A serine in the S-x-x-K motif typical of the beta-lactamase family marked the binding site on the target, a beta-lactamase-related domain-containing protein from Lactobacillales. All structures and binding outcomes described here were computed predictions, and none was measured experimentally.

Target sequence: MYLSSKAEVIIKKIIGLYPESTLSIGTFYQEKLSWRVYGKNCRLNKEKLQNYEIGSLTKVFTAFYFIELFKEKVVTSQTKINEVVSDLPTKNYPTIGELLTHQSGYGYLIPLKLSDLIGIIKHKGICRYNPYESNMCADNVRKILIEKKIPTHRRRVYSNFGYAVLGLILSELEAKNYEECINAFSKKKLGLNHTNFGNTDLLPGYFRNKNYGNWQWLDCENNLGKATGGLRSNVVDMLKFSSKILAESTFLKQTESFSLMGMFKSRDGIWMKIGQTGTQLSVMMIDIENSSSAVVLVNCLNKYSVSLARELLLRAFEE

Starting minibinder, 64 residues: VSFEEVKELVKDLEPGVRKQIIALYIVNNPDLTQEDIQELKDIANADDDPEELREFLNMVVQGM

This is the structural model for those sequences.
Amino acid sequence: MYLSSKAEVIIKKIIGLYPESTLSIGTFYQEKLSWRVYGKNCRLNKEKLQNYEIGSLTKVFTAFYFIELFKEKVVTSQTKINEVVSDLPTKNYPTIGELLTHQSGYGYLIPLKLSDLIGIIKHKGICRYNPYESNMCADNVRKILIEKKIPTHRRRVYSNFGYAVLGLILSELEAKNYEECINAFSKKKLGLNHTNFGNTDLLPGYFRNKNYGNWQWLDCENNLGKATGGLRSNVVDMLKFSSKILAESTFLKQTESFSLMGMFKSRDGIWMKIGQTGTQLSVMMIDIENSSSAVVLVNCLNKYSVSLARELLLRAFEE
Amino acid sequence: VSFEEVKELVKDLEPGVRKQIIALYIVNNPDLTQEDIQELKDIANADDDPEELREFLNMVVQGM
Repeated sequence: MYLSSKAEVIIKKIIGLYPESTLSIGTFYQEKLSWRVYGKNCRLNKEKLQNYEIGSLTKVFTAFYFIELFKEKVVTSQTKINEVVSDLPTKNYPTIGELLTHQSGYGYLIPLKLSDLIGIIKHKGICRYNPYESNMCADNVRKILIEKKIPTHRRRVYSNFGYAVLGLILSELEAKNYEECINAFSKKKLGLNHTNFGNTDLLPGYFRNKNYGNWQWLDCENNLGKATGGLRSNVVDMLKFSSKILAESTFLKQTESFSLMGMFKSRDGIWMKIGQTGTQLSVMMIDIENSSSAVVLVNCLNKYSVSLARELLLRAFEE
Repeated sequence: VSFEEVKELVKDLEPGVRKQIIALYIVNNPDLTQEDIQELKDIANADDDPEELREFLNMVVQGM
């Protein structure tokens, strides 16, 4: 992996300002994965990689599962929620495509209850406490789908609830809980052995140099909140995942389906996704034209990781 | 939770917790007027750095 002087300055700034944190960086180019781990003001020589909470990068896994289902013609981006989820009323529900692209008309989340706010107060904030830990279990998502009016104007609004509904659709199609679907997909289809919802080798998160532990997700029958941000992974698995997206680039271009991947296209043509939990930050960037990617994982929130990932990506093919 | 309920709930909280709850409320209530949003921001920042509230708002919007 080539590190520009600019990338080295950014890395030194992160590890200097956040000495309790661990920073994993990596690139993929032409079948080559390269990564480094930093912490305690220096580069670490780690034989065993640790996991991070990857937050909304989870949505890219959910979306990629649907891309595979589209390839297999199990469903299409035009398939409506009630064509798959049984026992819903006959309404004009959003399509899978509208859910994937945040054009469903559903809001950011379901409204916070007083009990959610009391939980935040009890735990002294959201750094330690996941305020979404239990509010999108499958029974509640189904209830909302039955009771909620169908939006007549479907503007683009980033929607965690929309991705919880995608998780429900996936569960119905596979007759399995969302977690089981993604665990099998990650391991068997993508060859990822360290991407899951568990706590094995999971780094705690830091905010202002204080340890806040990790966000947890309630172990209910089918916690669809996990579809929005529940995964834990390491830098090697994330680089392998990005390589699988790049391997699909011909299909995605031919079908104009890159917008369905749960990622955003920047002004310079780079596809990216950022994930944040209470304390942890993840960045994935994909350059289709140069068949390259960059990943940054860090167990603290900071304002330098996106520019670091971009600098890594710009130099990924310069060996 | 209503606008008046959240204002009463947060008024005596530790500044960091107050900011987090206000950030979550703003994100989850897109129909708030600009006046309501500004009033909540003023409550959140009454006694310290407004950059911290901006950081929490960004984290909540992007990280989930």

In the starting model, the binder's C-terminus reached that serine, S56. Its N-terminus and first two helices covered a largely hydrophobic target stretch from Y108 to I126, while helix 4 met target F207, R208 and L301. Each variant was built on the best design so far, called the template, and all changes were to binder residues.

E52Q neutralized a helix 4 glutamate that formed a salt bridge with target R208. The change was predicted to be harmless but offered no gain, so it was not kept. The glutamine only grazed R208, suggesting that the salt bridge contributed little.

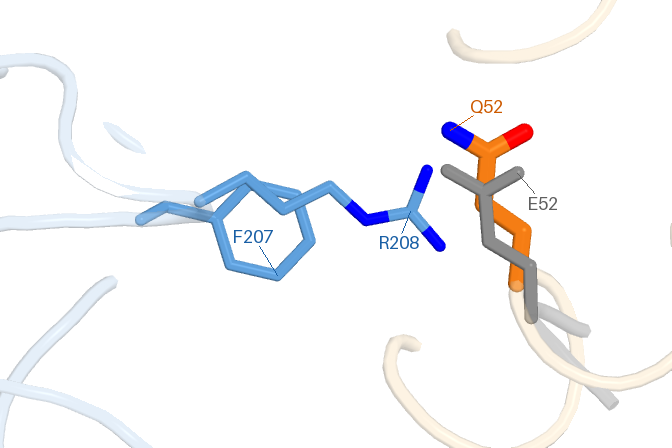
E52Q beside target F207 and R208, with the old side chain gray, the new one orange and target residues blue. Dashes in these pictures mark polar contacts in a single prediction; only those that persist from model to model count as bonds in the text.

F56W enlarged a helix 4 aromatic residue that rested on target F207. The modelled interface improved, and this variant became the template. Tryptophan retained F207 and also reached target I126 and C127, so its broader ring probably helped by bridging the two loops.

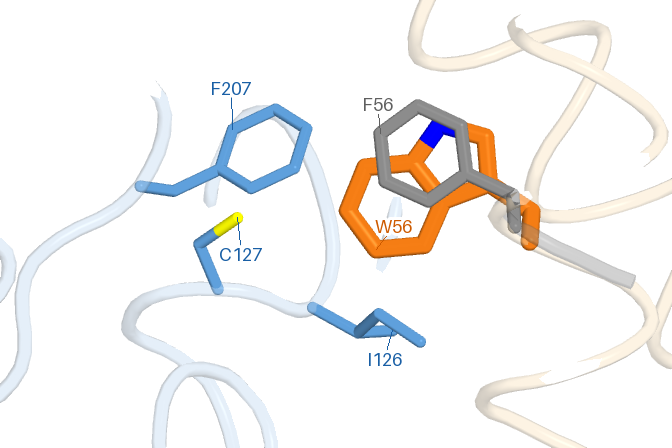
F56W with target I126, C127 and F207.

In helix 2, Q20F replaced a glutamine that lay against target G125 and I126 and hydrogen-bonded to the I126 backbone. The variant ranked far worse and was dropped. It could not be placed reliably on the target, plausibly because phenylalanine added bulk while offering the backbone no polar partner.

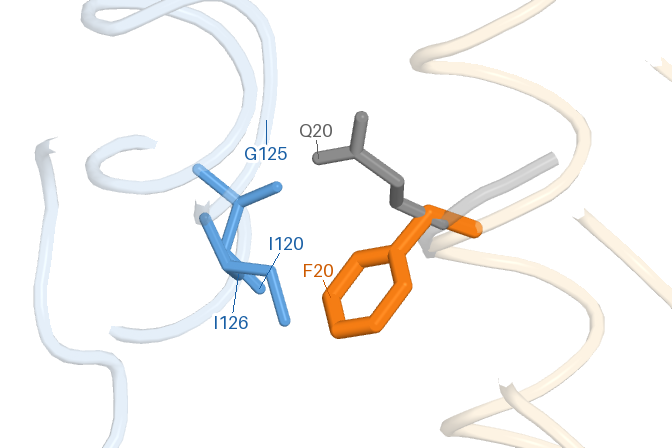
Q20F with target I120, G125 and I126.

I21F altered the next residue, an isoleucine nestled among target L117, I120 and I121. Predicted affinity decreased sharply, and I21 stayed. No dependable binding geometry emerged, and although the ring was hydrophobic, it may have been too large or rigid for this aliphatic patch.

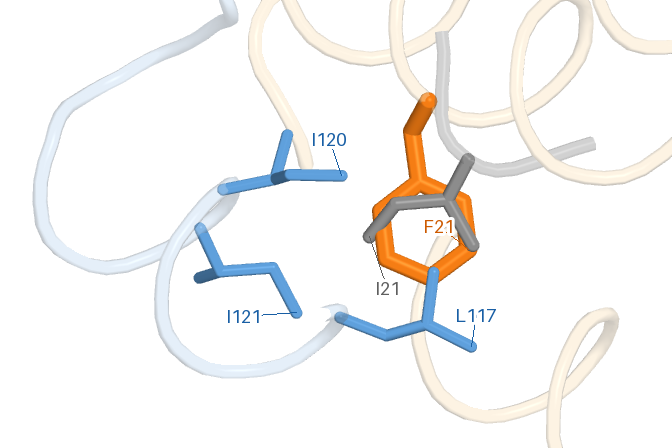
I21F near target L117, I120 and I121.

L9W/I21V/M64I combined a smaller residue at that position with changes to helix 1 L9, which contacted target L114, L117 and I121, and terminal M64, which lay loosely near target S56, Y158 and I274 to Q276. This variant was far inferior by the score and was discarded. Its placement was uncertain. Disturbed packing around target L117 and I121 was a possible cause, but no single change could be blamed.

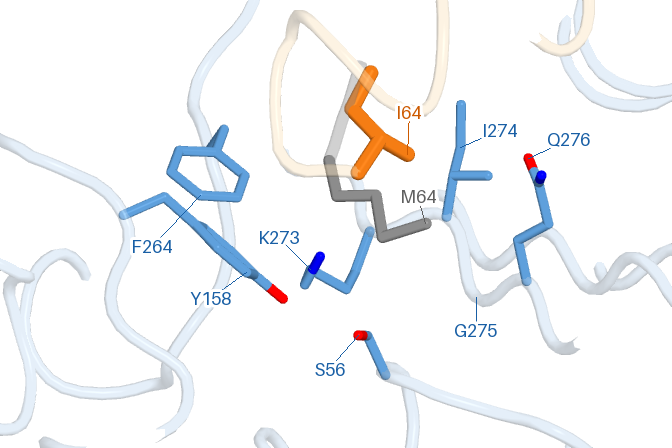
M64I with nearby target residues, including S56, Y158, I274 and Q276.

I21K/E55K/M64H replaced the same I21 and M64, along with helix 4 E55, which skimmed target F207 and R208. The combination was predicted to be very harmful, and the template stood. The model found no convincing arrangement of the complex. Burying a lysine among aliphatic side chains would be costly, although the other changes may have contributed.

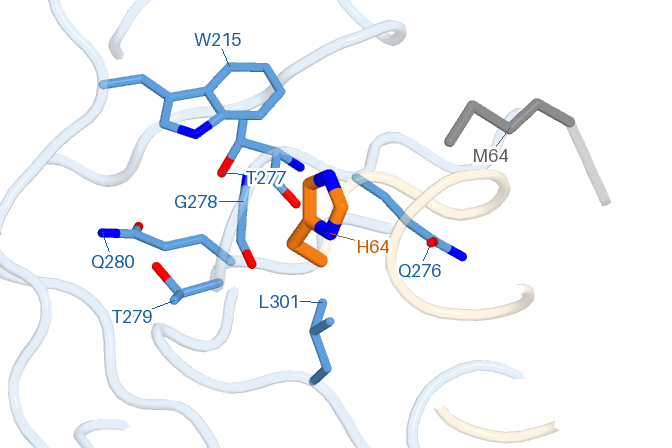
M64H, with the variant laid onto the template's pose, near target residues including W215, Q276 and L301.

V60F changed a helix 4 valine that touched target Y108 and hydrogen-bonded to it through the binder backbone. Predicted affinity increased, and the change was carried forward. Phenylalanine preserved those interactions and added target I126, while binder W56 gained contact with target L301. The ring probably filled space that valine had left open.

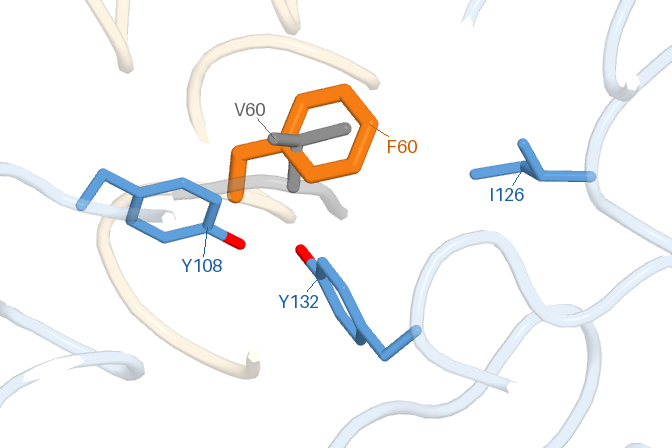
V60F with target Y108, I126 and Y132.

The adjacent valine, in marginal contact with target Y158, was replaced in V61R. This variant ranked better and became the template. Arginine was no more engaged with Y158, so its own contacts did not explain the result. Nearby, binder G63 lost its hydrogen bond to target S56, and M64 gained a backbone-to-backbone bond with that serine.

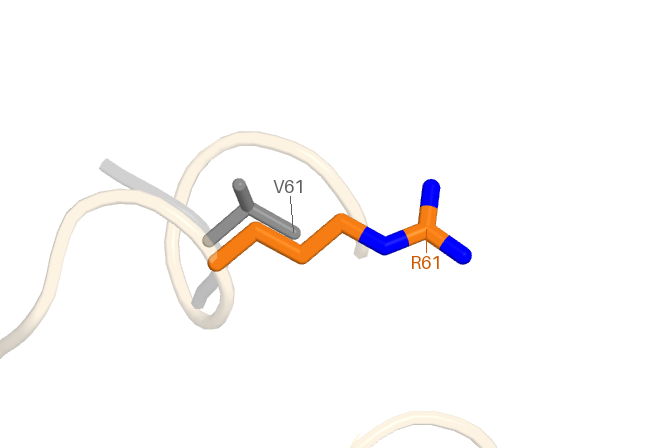
V61R, with no target residue close enough to be drawn.

L9F put an aromatic ring in place of the helix 1 leucine seated on target L114, L117 and I121. The modelled interface deteriorated, and leucine was retained. Phenylalanine kept these neighbours and even added target I118, which suggested that fit mattered more here than extra contact.

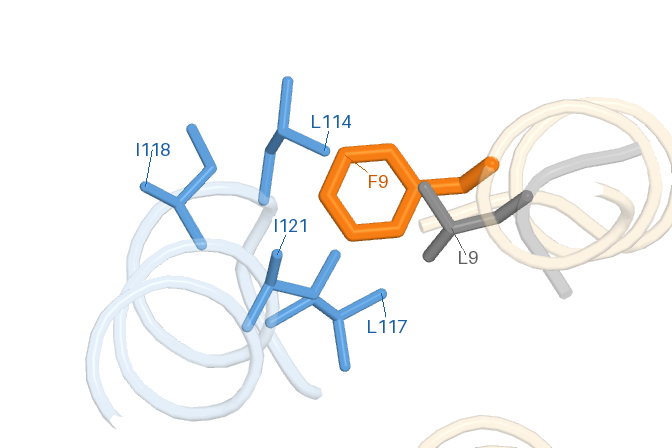
L9F against target L114, L117, I118 and I121.

V27E introduced a charge at a helix 2 valine that leaned on target Y108. It was predicted to be harmful and was not adopted. Glutamate made only glancing contact with the tyrosine, probably giving up nonpolar packing without a compensating polar interaction.

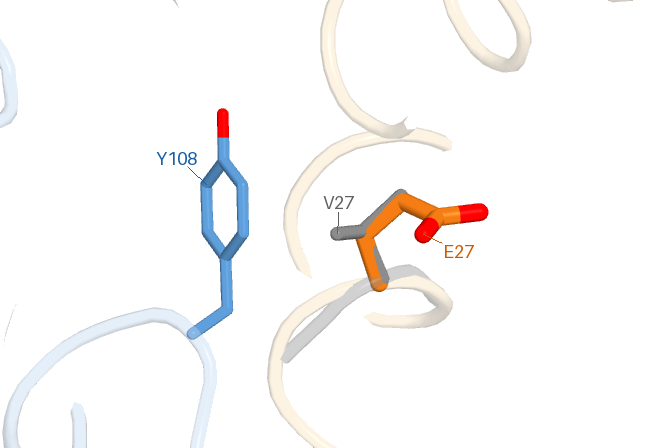
V27E beside target Y108.

In G16E/L53F/M64L, neither G16 in helix 2 nor L53 in helix 4 had a persistent target partner, whereas M64 hydrogen-bonded to target S56 and lay against Y132 and W215. The variant ranked about level with the template and was set aside. E16 reached target F207, F53 remained off the interface, and L64 traded the methionine's contacts for target I274. Gains and losses may have cancelled.

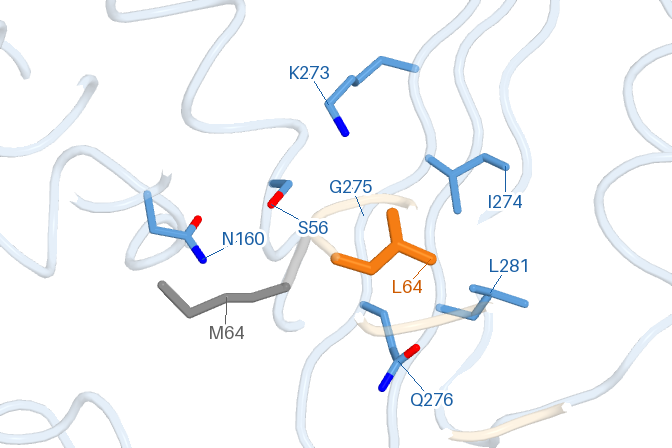
M64L with surrounding target residues, including S56, K273 and I274.

G16L/D36Q/E55F changed residues in helices 2, 3 and 4, none of which consistently touched the target in the template. The result was superior by the score, and all three changes were kept. L16 settled on target F207 and F55 on target L301, while Q36 made no lasting contact. Added hydrophobic coverage was a likely reason, though this variant could not apportion the credit.

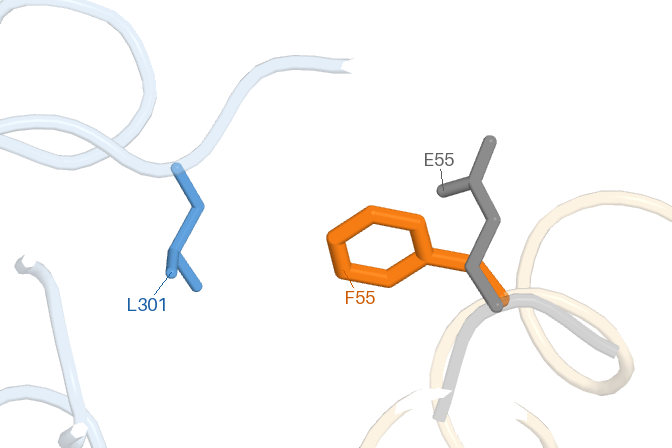
E55F beside target L301.

M59R replaced a helix 4 methionine lying across target Q276 and L301. Predicted affinity was essentially unchanged, and methionine stayed. Arginine hydrogen-bonded to target Q276 and the N302 backbone but no longer covered L301, apparently an even exchange of nonpolar for polar contact.

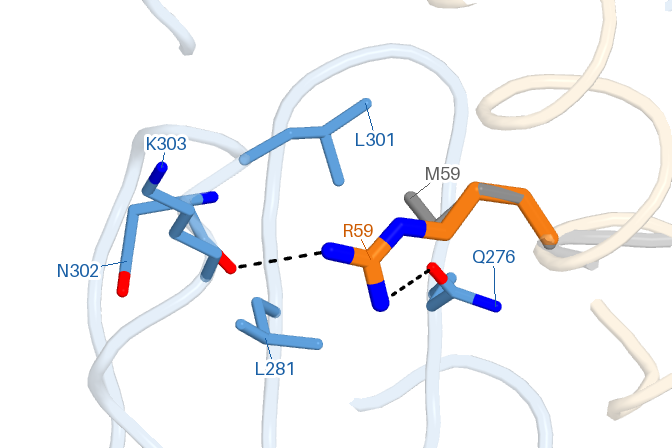
M59R near target Q276, L301 and N302.

N28L removed a helix 2 asparagine that touched target L109 and hydrogen-bonded to the backbone of L109 and I110. The variant ranked worse and was dropped. Leucine contacted target Y108, L109 and L112 but could not supply those bonds. Binder V1, I21 and L24 also lost interactions, suggesting that the asparagine helped to align this part of the interface.

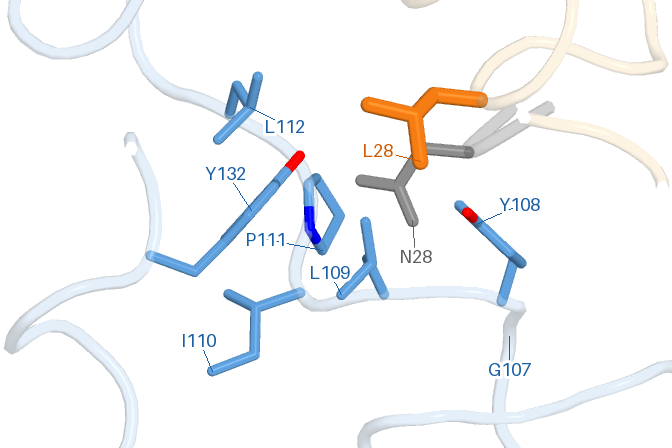
N28L along the target loop from G107 to L112.

F55E restored the original glutamate in place of the phenylalanine on target L301. The reversion was predicted to be harmless, but without a gain the template kept F55. Glutamate had no stable target contact, implying that the earlier triple change owed little to F55 and perhaps more to L16, which was not tested alone.

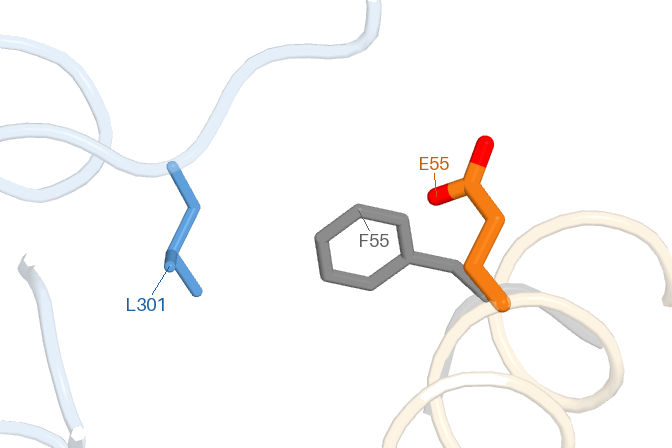
F55E beside target L301.

V1M/L24I/V27M altered the N-terminus and helix 2. V1 had contacted target K113, L114 and L117 and shared a backbone hydrogen bond with L112, L24 had met target Y108 and L112, and V27 had met Y108. The modelled interface deteriorated greatly, and the variant was discarded. M1 lost K113 and the backbone bond, I24 only brushed the target, and M27 still rested on Y108. Loosening at positions 1 and 24 was a plausible cause, though the changes were not separated.

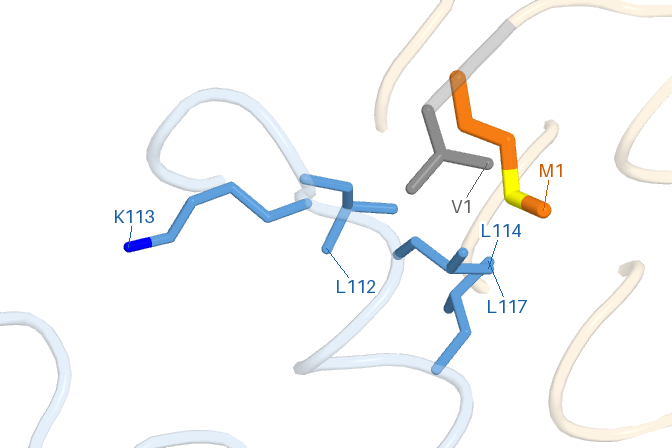
V1M with target L112, K113, L114 and L117.

L16T/M59R/Q62Y replaced the leucine on target F207, the methionine on target Q276 and L301, and a helix 4 glutamine whose backbone hydrogen-bonded to target K273. The ranking hardly moved, and the template was retained. T16 and Y62 made only faint contacts, with target R208 and K273 respectively, and binder V17 lost target I121. R59 bonded to the target T277 backbone and touched G278 and L301, possibly offsetting those losses.

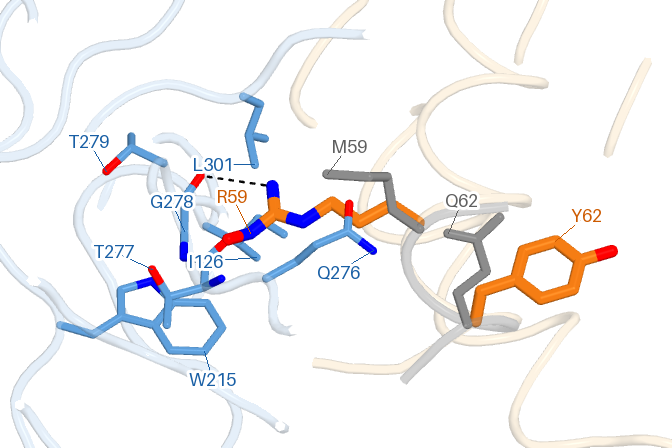
M59R and Q62Y with target residues including Q276, T277, G278 and L301.

The best design overall carried G16L/D36Q/E55F/F56W/V60F/V61R. It ranked far better than the start, and its interface was predicted with confidence.

Final sequence: VSFEEVKELVKDLEPLVRKQIIALYIVNNPDLTQEQIQELKDIANADDDPEELRFWLNMFRQGM

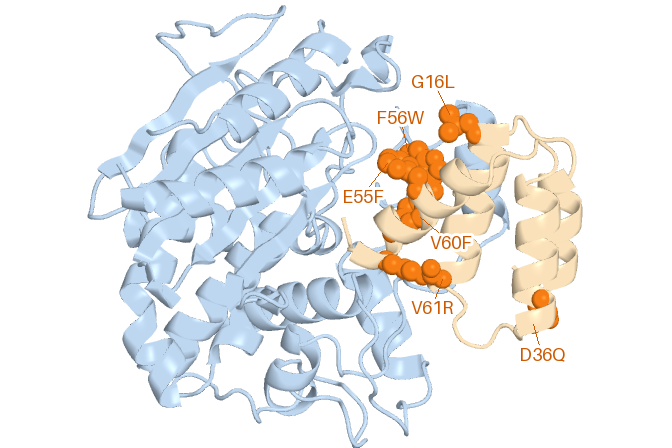
The final complex, with the target pale blue, the binder pale orange and side chains that differ from the start as orange spheres.

Overall, the predictions favored aliphatic binder residues, L9 and I21, against the target helix bearing L117 and I121, and polar amides, Q20 and N28, where target loops exposed their backbone. Large aromatics were preferred at binder positions 56 and 60, spanning from target I126 to F207 and Y108 respectively. R61 was also favored, for unclear reasons, while support for V1, L16 and L24 came only from combined changes. Positions 52, 55 and 59 tolerated the alternatives tried singly. The changes to avoid, by these predictions, were aromatic rings at 9, 20 and 21, a negative charge at 27, and hydrophobic replacements for the amides that bonded to the target backbone.